Substitution trials on a nanobody against a stress-response A/B barrel protein

The target was a stress-response A/B barrel domain-containing protein from Aspergillaceae.

Target sequence: MQVTHIVLLQFNPDVTPMERQNIANKIKALREECLWPETSKPYIVSIKGGADVSVEGLQNGISHAFVFVFENIEHRDYFVKSDPAHLLLLQGVKSSLAKVQVVDFVDGEVA

Starting nanobody, numbered sequentially along the chain: QVQLVESGGGLVQAGASLRLSCAASGSISTVKLQAMGWYRQAPGKQRELVAAIFVEVDFTNYADSVKGRFTISRDRAKNMVYLQMNSLKPEDTAVYYCNFYYIPGKKRSLSWGQGTQVTVSS

Computed backbone of the complex, before any changes:
Amino acid sequence: MQVTHIVLLQFNPDVTPMERQNIANKIKALREECLWPETSKPYIVSIKGGADVSVEGLQNGISHAFVFVFENIEHRDYFVKSDPAHLLLLQGVKSSLAKVQVVDFVDGEVA
Amino acid sequence: QVQLVESGGGLVQAGASLRLSCAASGSISTVKLQAMGWYRQAPGKQRELVAAIFVEVDFTNYADSVKGRFTISRDRAKNMVYLQMNSLKPEDTAVYYCNFYYIPGKKRSLSWGQGTQVTVSS
Repeated sequence: MQVTHIVLLQFNPDVTPMERQNIANKIKALREECLWPETSKPYIVSIKGGADVSVEGLQNGISHAFVFVFENIEHRDYFVKSDPAHLLLLQGVKSSLAKVQVVDFVDGEVA
Repeated sequence: QVQLVESGGGLVQAGASLRLSCAASGSISTVKLQAMGWYRQAPGKQRELVAAIFVEVDFTNYADSVKGRFTISRDRAKNMVYLQMNSLKPEDTAVYYCNFYYIPGKKRSLSWGQGTQVTVSS
């Protein structure tokens, strides 16, 4: 069962538009940089994301969203807990973020 | 390519210590190292991070389950990475793998050793 991993973030006020774009590019580059241990090949199905363009005023300070798709729970768990590319990125960007929210789901599983 | 060989595993009693060594060879001087680490895999489980050094940011990360008991270190001159494992518990039983994450050109690459078995009996 594929897992959808949603990351909602707000940058600190001092992070410039250029820095925001650079961080966004690094997040999307994880698609190619995160490698599965046994195959040494990319394992993330897709990454989509960008700046909020909603119009309802309900973003609650969130400025950017990124949506990851993993083939299964095992790939999602490795990404979160163990992937060196992901962990390196987190270490480099955490001081630039005022807010981070994460929600994961499997399509159709609502109970 | 970077080749890795682990050593130092064995069978020990709970509470004992072991020191794992990882010898790196090959194209080490021609690649951009990003991270070096120790991972472990118990039977029926996925490979998980134990400890890693992130080279450019000079940061060391530990899994919560080993924090305060295990220490990762490196010897740059000898191309060695070490894992000092103290106060070992039966739940530390696994095959331990050394890993380098690096850029040999434009793409990221991983190198893994063959693994060394650590068994902790109660």

All structures and binding changes here were computed, not measured.

Trial 1 made V57D/T60L in CDR2 of the starting binder. V57 had only grazed target L88 and Q91, and T60 had no steady contact. The pair produced tighter predicted binding and became the parent, the best design so far and the base for further substitutions. D57 hydrogen-bonded to target Q91, while L60 made no lasting contact. Elsewhere, binder Q41 bonded to target E38, binder Q46 bonded to the backbone of target Y78, and binder F54 reached Q91, while binder Y101, L110 and W112 each lost a contact. A carboxylate suits a glutamine amide and may have helped, but neither substitution was tested alone.

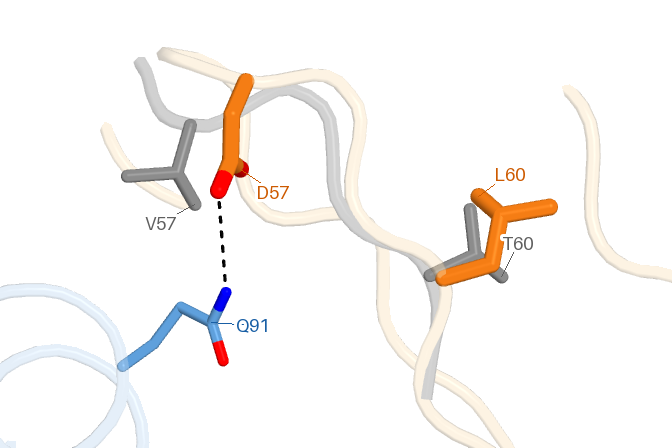
V57D/T60L near target Q91, with the old binder laid onto the new pose, old side chains in gray, new ones in orange and target residues in blue. Only one of the repeated predictions is pictured each time, with dashes for its possible hydrogen bonds; only those that persist from model to model count as bonds in the text.

Trial 2 made F59T in CDR2, where the phenyl ring had rested against target Q91. Following this substitution, predicted binding was essentially unaltered, and the parent was kept. T59 still lay against Q91 and added a hydrogen bond, which perhaps compensated for the lost ring.

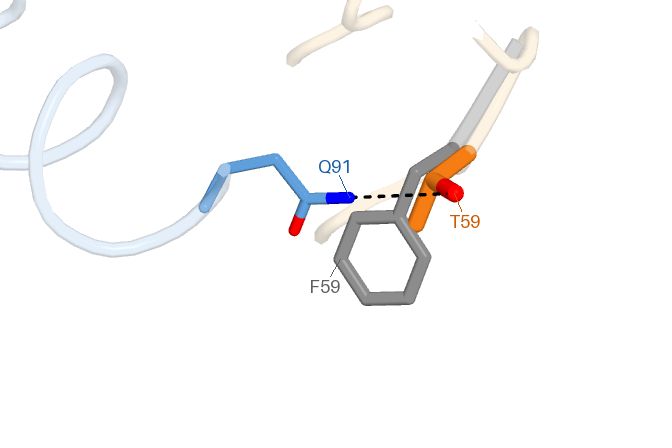
F59T beside target Q91.

Trial 3 made Y101R in CDR3, where the tyrosine had packed against target helix residues A85 and L88. In predicted binding, the variant was severely impaired and was dropped. R101 kept both contacts and formed a salt bridge with target E33. A flexible, charged chain was probably a poor replacement for a ring on this nonpolar patch, even with an opposite charge in reach.

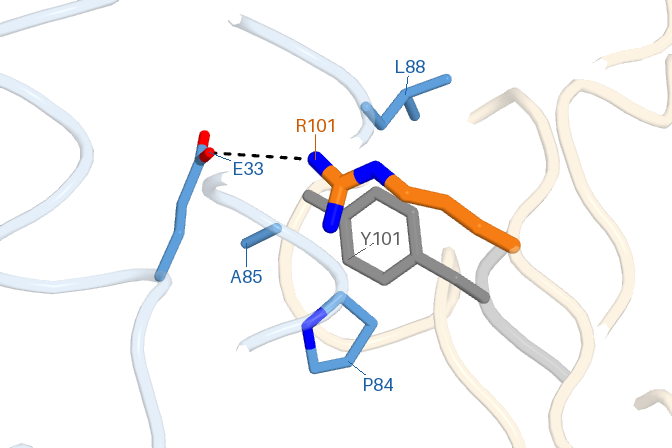
Y101R with target E33, P84, A85 and L88.

Trial 4 made F59L, again replacing the binder ring that lay against target Q91. The result was poorer predicted binding, so the parent stood. L59 still touched Q91. Leucine offers neither a flat ring nor a hydrogen-bonding group, which may be why it fared worse than phenylalanine or threonine.

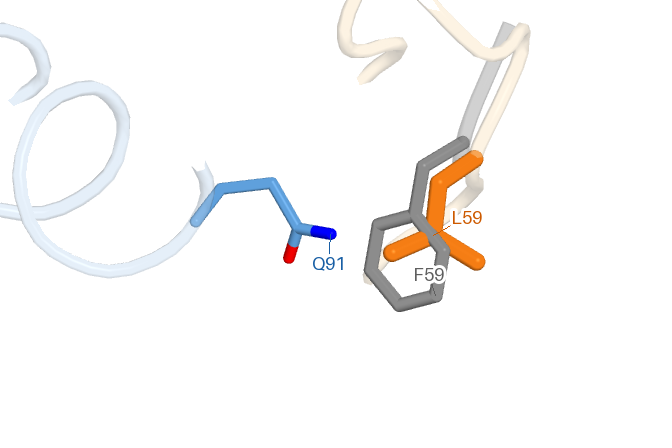
F59L beside target Q91.

Trial 5 made F54T/D57L/R108Y. In CDR2, F54 had covered target L87, L88 and Q91, and D57 had bonded to Q91; in CDR3, R108 had leaned on target E33. The set was predicted to be strongly affinity-reducing and was discarded. T54 lost L87 but bonded to Q91, L57 touched Q91 without a bond, and Y108 stayed against E33. Binder Q41 and Q46 lost their recently gained bonds and binder L110 left target P84, although binder Y101 regained a bond to the E33 backbone. The loss could not be assigned to any one substitution.

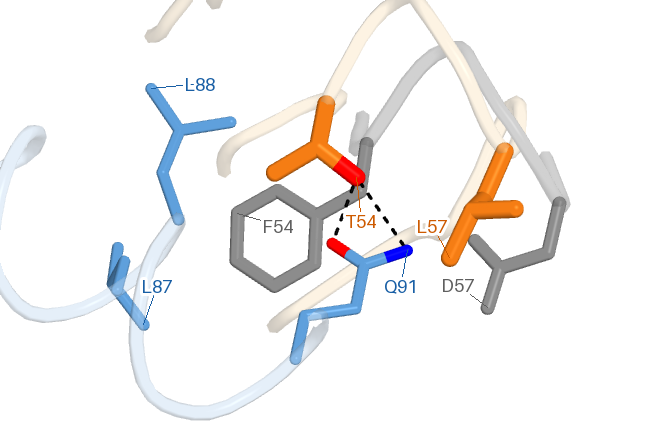
F54T and D57L with target L87, L88 and Q91.

Trial 6 made D57S/F59D/K106G. Binder D57 and F59 had both engaged target Q91, while K106 in CDR3 had no stable partner. Compared with the parent, which was retained, the set gave about equivalent predicted binding. S57 only brushed Q91, D59 packed against it and bonded to it, and G106 remained unengaged. The bond from position 59 may have stood in for the one from position 57.

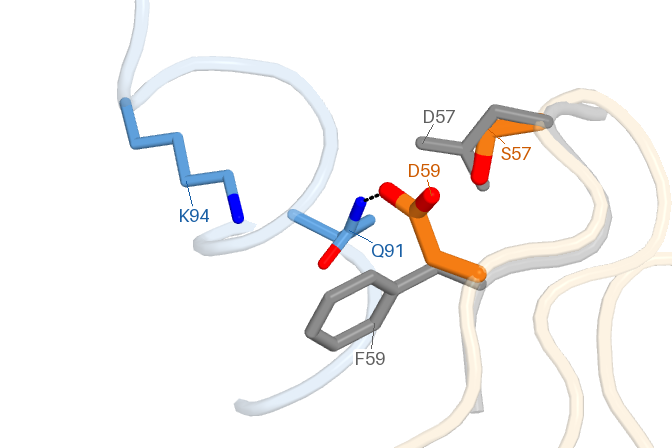
F59D and D57S with target Q91 and K94.

Trial 7 made L110Q in CDR3, where the parent's leucine had sat against target P84. Following this substitution, predicted binding was enhanced, and the variant became the parent. Q110 lay against target L35 and hydrogen-bonded to target S40 and the backbone of target W36. The gain likely came from a longer, unbranched side chain engaging this target loop.

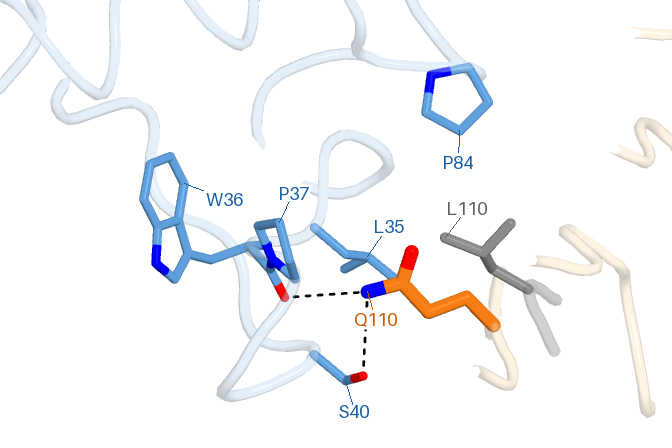
L110Q with target L35, W36, P37, S40 and P84.

Trial 8 made K107R at a CDR3 position with no persistent target contact. In modelled binding, the variant was about unchanged and was not adopted. R107 found no partner either, as might be expected of a conservative exchange outside the interface.

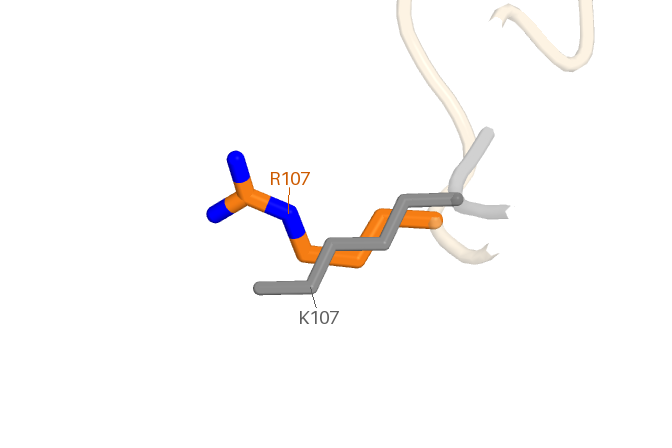
K107R, with no target residue close enough to draw.

Trial 9 made A35V/Y101H/R108K. Binder A35, in CDR1, had touched target L88. Binder Y101 had covered target P84, A85 and L88 and bonded to the backbone of target E33, while binder R108 had packed against E33 and formed a salt bridge with it. The result was much poorer predicted binding, and the parent stayed. V35 still touched L88, H101 kept only P84 and A85, and K108 kept only the salt bridge. Thinner CDR3 contacts were a plausible cause, though the substitutions were not separated.

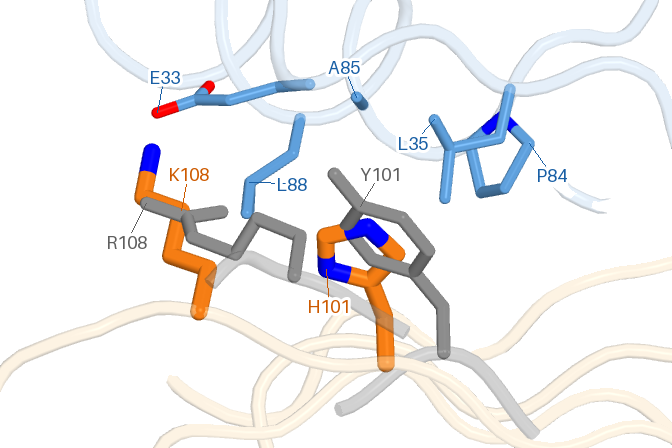
Y101H and R108K with target E33, L35, P84, A85 and L88.

Trial 10 made F54Q/F59K, replacing two binder rings that had met target Q91, with F54 also covering target L87 and L88. The pair was predicted to be roughly affinity-neutral and was not carried forward. Q54 kept L88 and Q91 but lost L87, and K59 stayed on Q91, near the like charge of target K94. Neither ring appeared essential, and the contacts did not explain why the charge was tolerated.

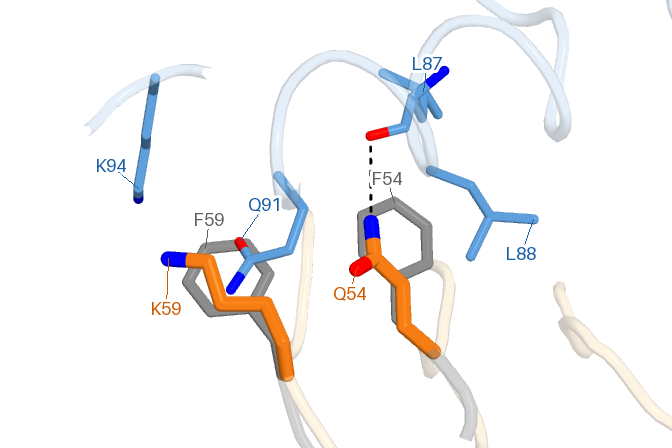
F54Q/F59K with target L87, L88, Q91 and K94.

Trial 11 made Q110M, replacing the binder glutamine that had touched target L35 and bonded to target W36 and S40. It produced predicted binding comparable to that of the parent, which was kept. M110 lost both bonds but lay against target L35 and P37, and binder D57 lost its bond to target Q91. Nonpolar packing on this loop seemed able to replace hydrogen bonding.

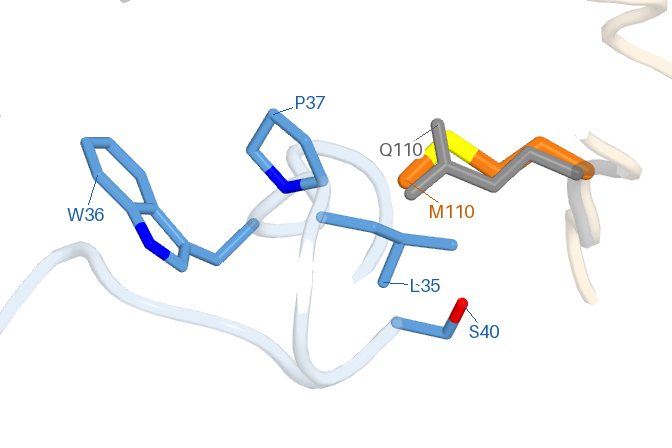
Q110M with target L35, W36, P37 and S40.

Trial 12 made F54Y at the binder ring spanning target L87, L88 and Q91. After the change, predicted binding was largely unaltered, and the parent remained. Y54 kept the same partners, although the bond from binder D57 to Q91 was lost. The added hydroxyl apparently fitted without offering anything new.

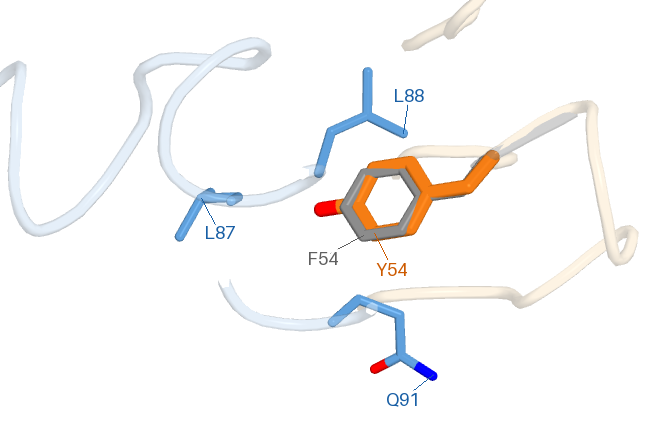
F54Y with target L87, L88 and Q91.

Trial 13 made F59W/N61I in CDR2, where F59 had rested on target Q91 and N61 had skimmed target L87. In predicted binding, the variant was greatly impaired and was rejected. It could not be placed reliably on the target, so its contacts offered no explanation. Added bulk at either position was one possibility.

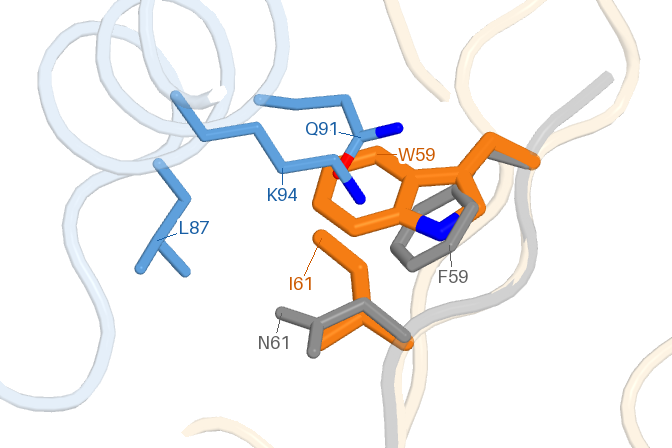
F59W/N61I laid onto the parent's pose, with target L87, Q91 and K94.

Trial 14 made Y101E, replacing the binder tyrosine that had linked the backbone of target E33 with target P84, A85 and L88. The outcome was weaker predicted binding, and the parent was kept. E101 retained only P84 and L88. Binder framework residues Y39 and L49 lost contacts with target S82 and instead met target P84 and L87, respectively, while binder N99 also reached P84. Removing the ring and placing an acid near E33 may have shifted how the binder sat.

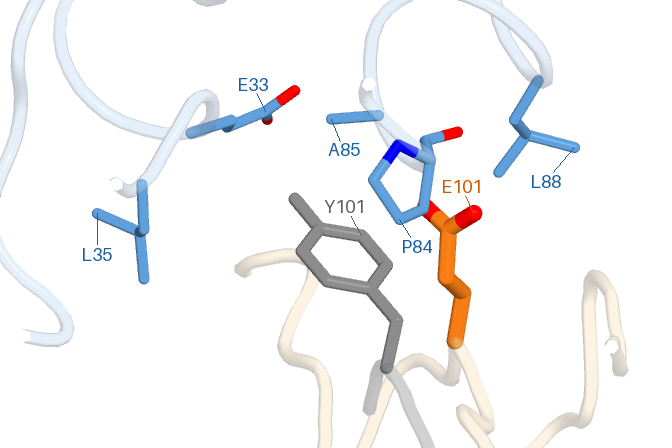
Y101E with target E33, L35, P84, A85 and L88.

Trial 15 made F54R/R108M. Binder F54 had covered target L87, L88 and Q91, and binder R108 had paired with target E33. The combination was computed to be affinity-reducing and was set aside. R54 lost L87 and bonded to Q91, while binder D57 lost its own bond there. M108 touched E33 without a salt bridge. Since losing L87 had been tolerated in trial 10, the missing salt bridge was a reasonable but unproven suspect.

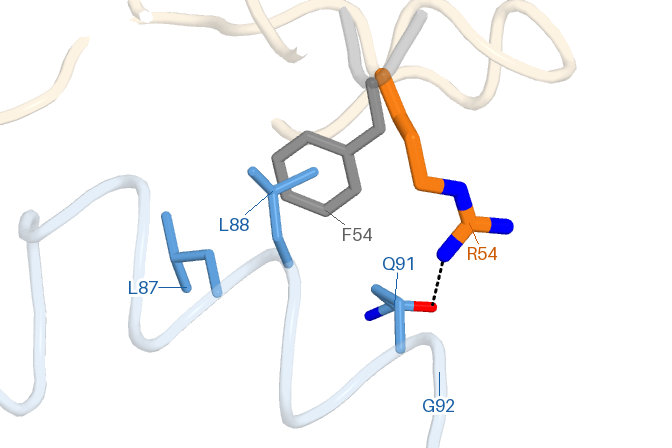
F54R with target L87, L88, Q91 and G92.

Trial 16 made N61E/Y101W. Binder N61 had scarcely reached target L87, and binder Y101 had joined the target's E33 backbone to its P84, A85 and L88 patch. Relative to the parent, the pair gave looser predicted binding and was dropped. E61 remained marginal. W101 packed against E33, A85 and L88 but lost P84 and the backbone bond, while binder L49 and N99 picked up L87 and P84, respectively. A larger ring seemed not to reproduce tyrosine's fit, though E61 may have contributed.

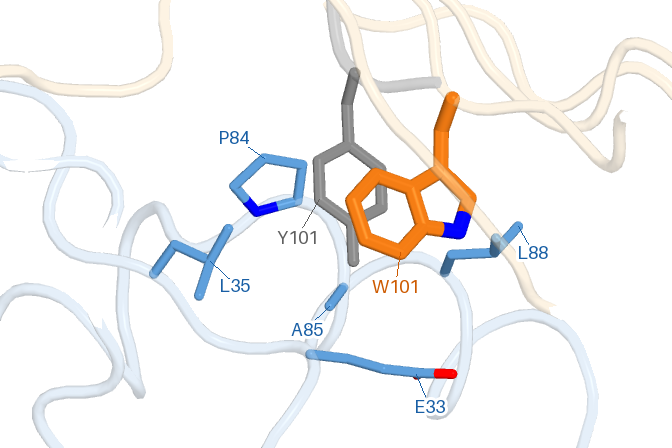
Y101W with target E33, L35, P84, A85 and L88.

Trial 17 made A35L/P104L/S109R. Binder A35 had touched target L88; in CDR3, P104 had no regular contact and S109 had grazed target L35. Following these substitutions, predicted binding was enhanced, and the variant became the parent. Binder L35 reached target P84 as well as L88, whereas L104 stayed unengaged and R109 stayed marginal. Binder D57 lost its bond to target Q91. Fuller nonpolar packing at position 35 was a possible reason, but no variant isolated it.

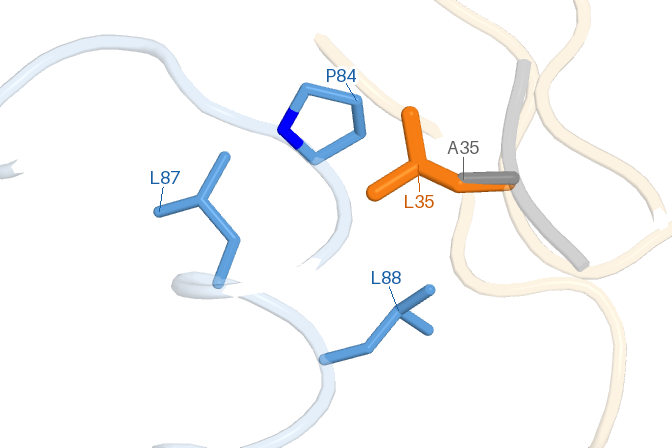
A35L with target P84, L87 and L88.

Trial 18 made S29D/K107R at CDR1 and CDR3 positions that had no steady hold on the target. In predicted binding, the variant was essentially unchanged, and the parent stood. Neither new side chain engaged the target, which probably explained the lack of effect.

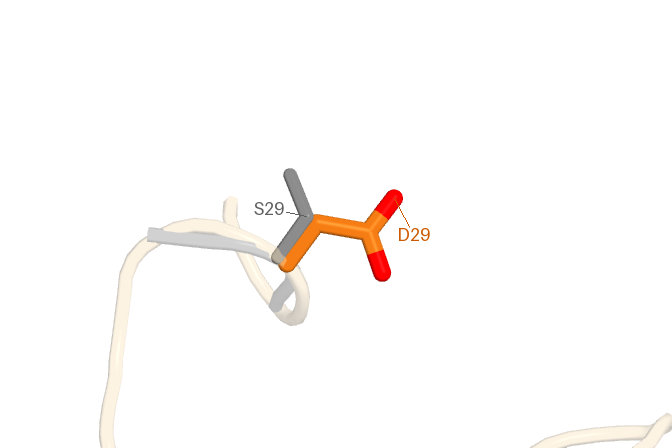
S29D, with no target residue near enough to draw.

The best design overall carried A35L/V57D/T60L/P104L/S109R/L110Q, from trials 1, 7 and 17. Its predicted binding was far better than that of the starting nanobody, and its interface was modelled with confidence.

Final sequence: QVQLVESGGGLVQAGASLRLSCAASGSISTVKLQLMGWYRQAPGKQRELVAAIFVEDDFLNYADSVKGRFTISRDRAKNMVYLQMNSLKPEDTAVYYCNFYYILGKKRRQSWGQGTQVTVSS

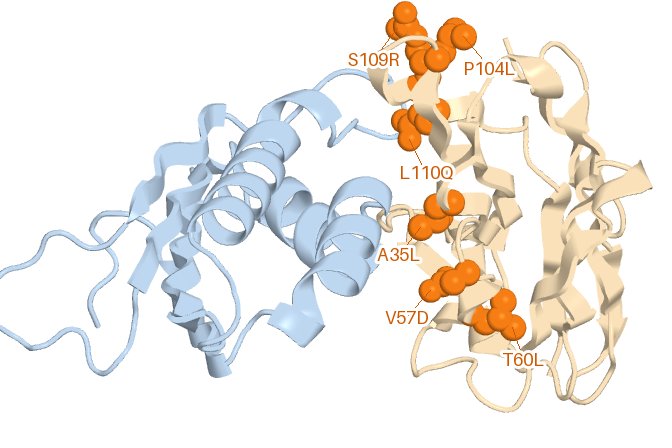
The whole final complex, with the target in pale blue, the binder in pale orange and the side chains that differ from the start as orange spheres.

Overall, the predictions favored a binder that covered the target's nonpolar helical patch at P84, A85 and L88 while also holding its stretch from E33 to S40. Tyrosine at binder position 101 joined the two, and leucine at binder position 35 added packing on the patch. Position 110 did best with a long, unbranched side chain, glutamine or methionine, that reached the target loop. Arginine at 108 paired with target E33, and every variant lacking it fared worse, though always alongside other substitutions. The binder framework supplied contacts that were never tested by substitution: Y39 and L49 on target S82, Q46 on target E74 and Y78, R47 on target P37 and E38, and W112 on target P37.

Near target Q91, the predictions were more permissive. Binder position 54 accepted phenylalanine or tyrosine, and position 59 accepted phenylalanine or threonine, with some other polar residues tolerated at each in combinations. They disfavored replacing binder Y101, placing leucine at 59, and combining F59W with N61I. An added hydrogen bond or salt bridge was not by itself enough to improve predicted binding.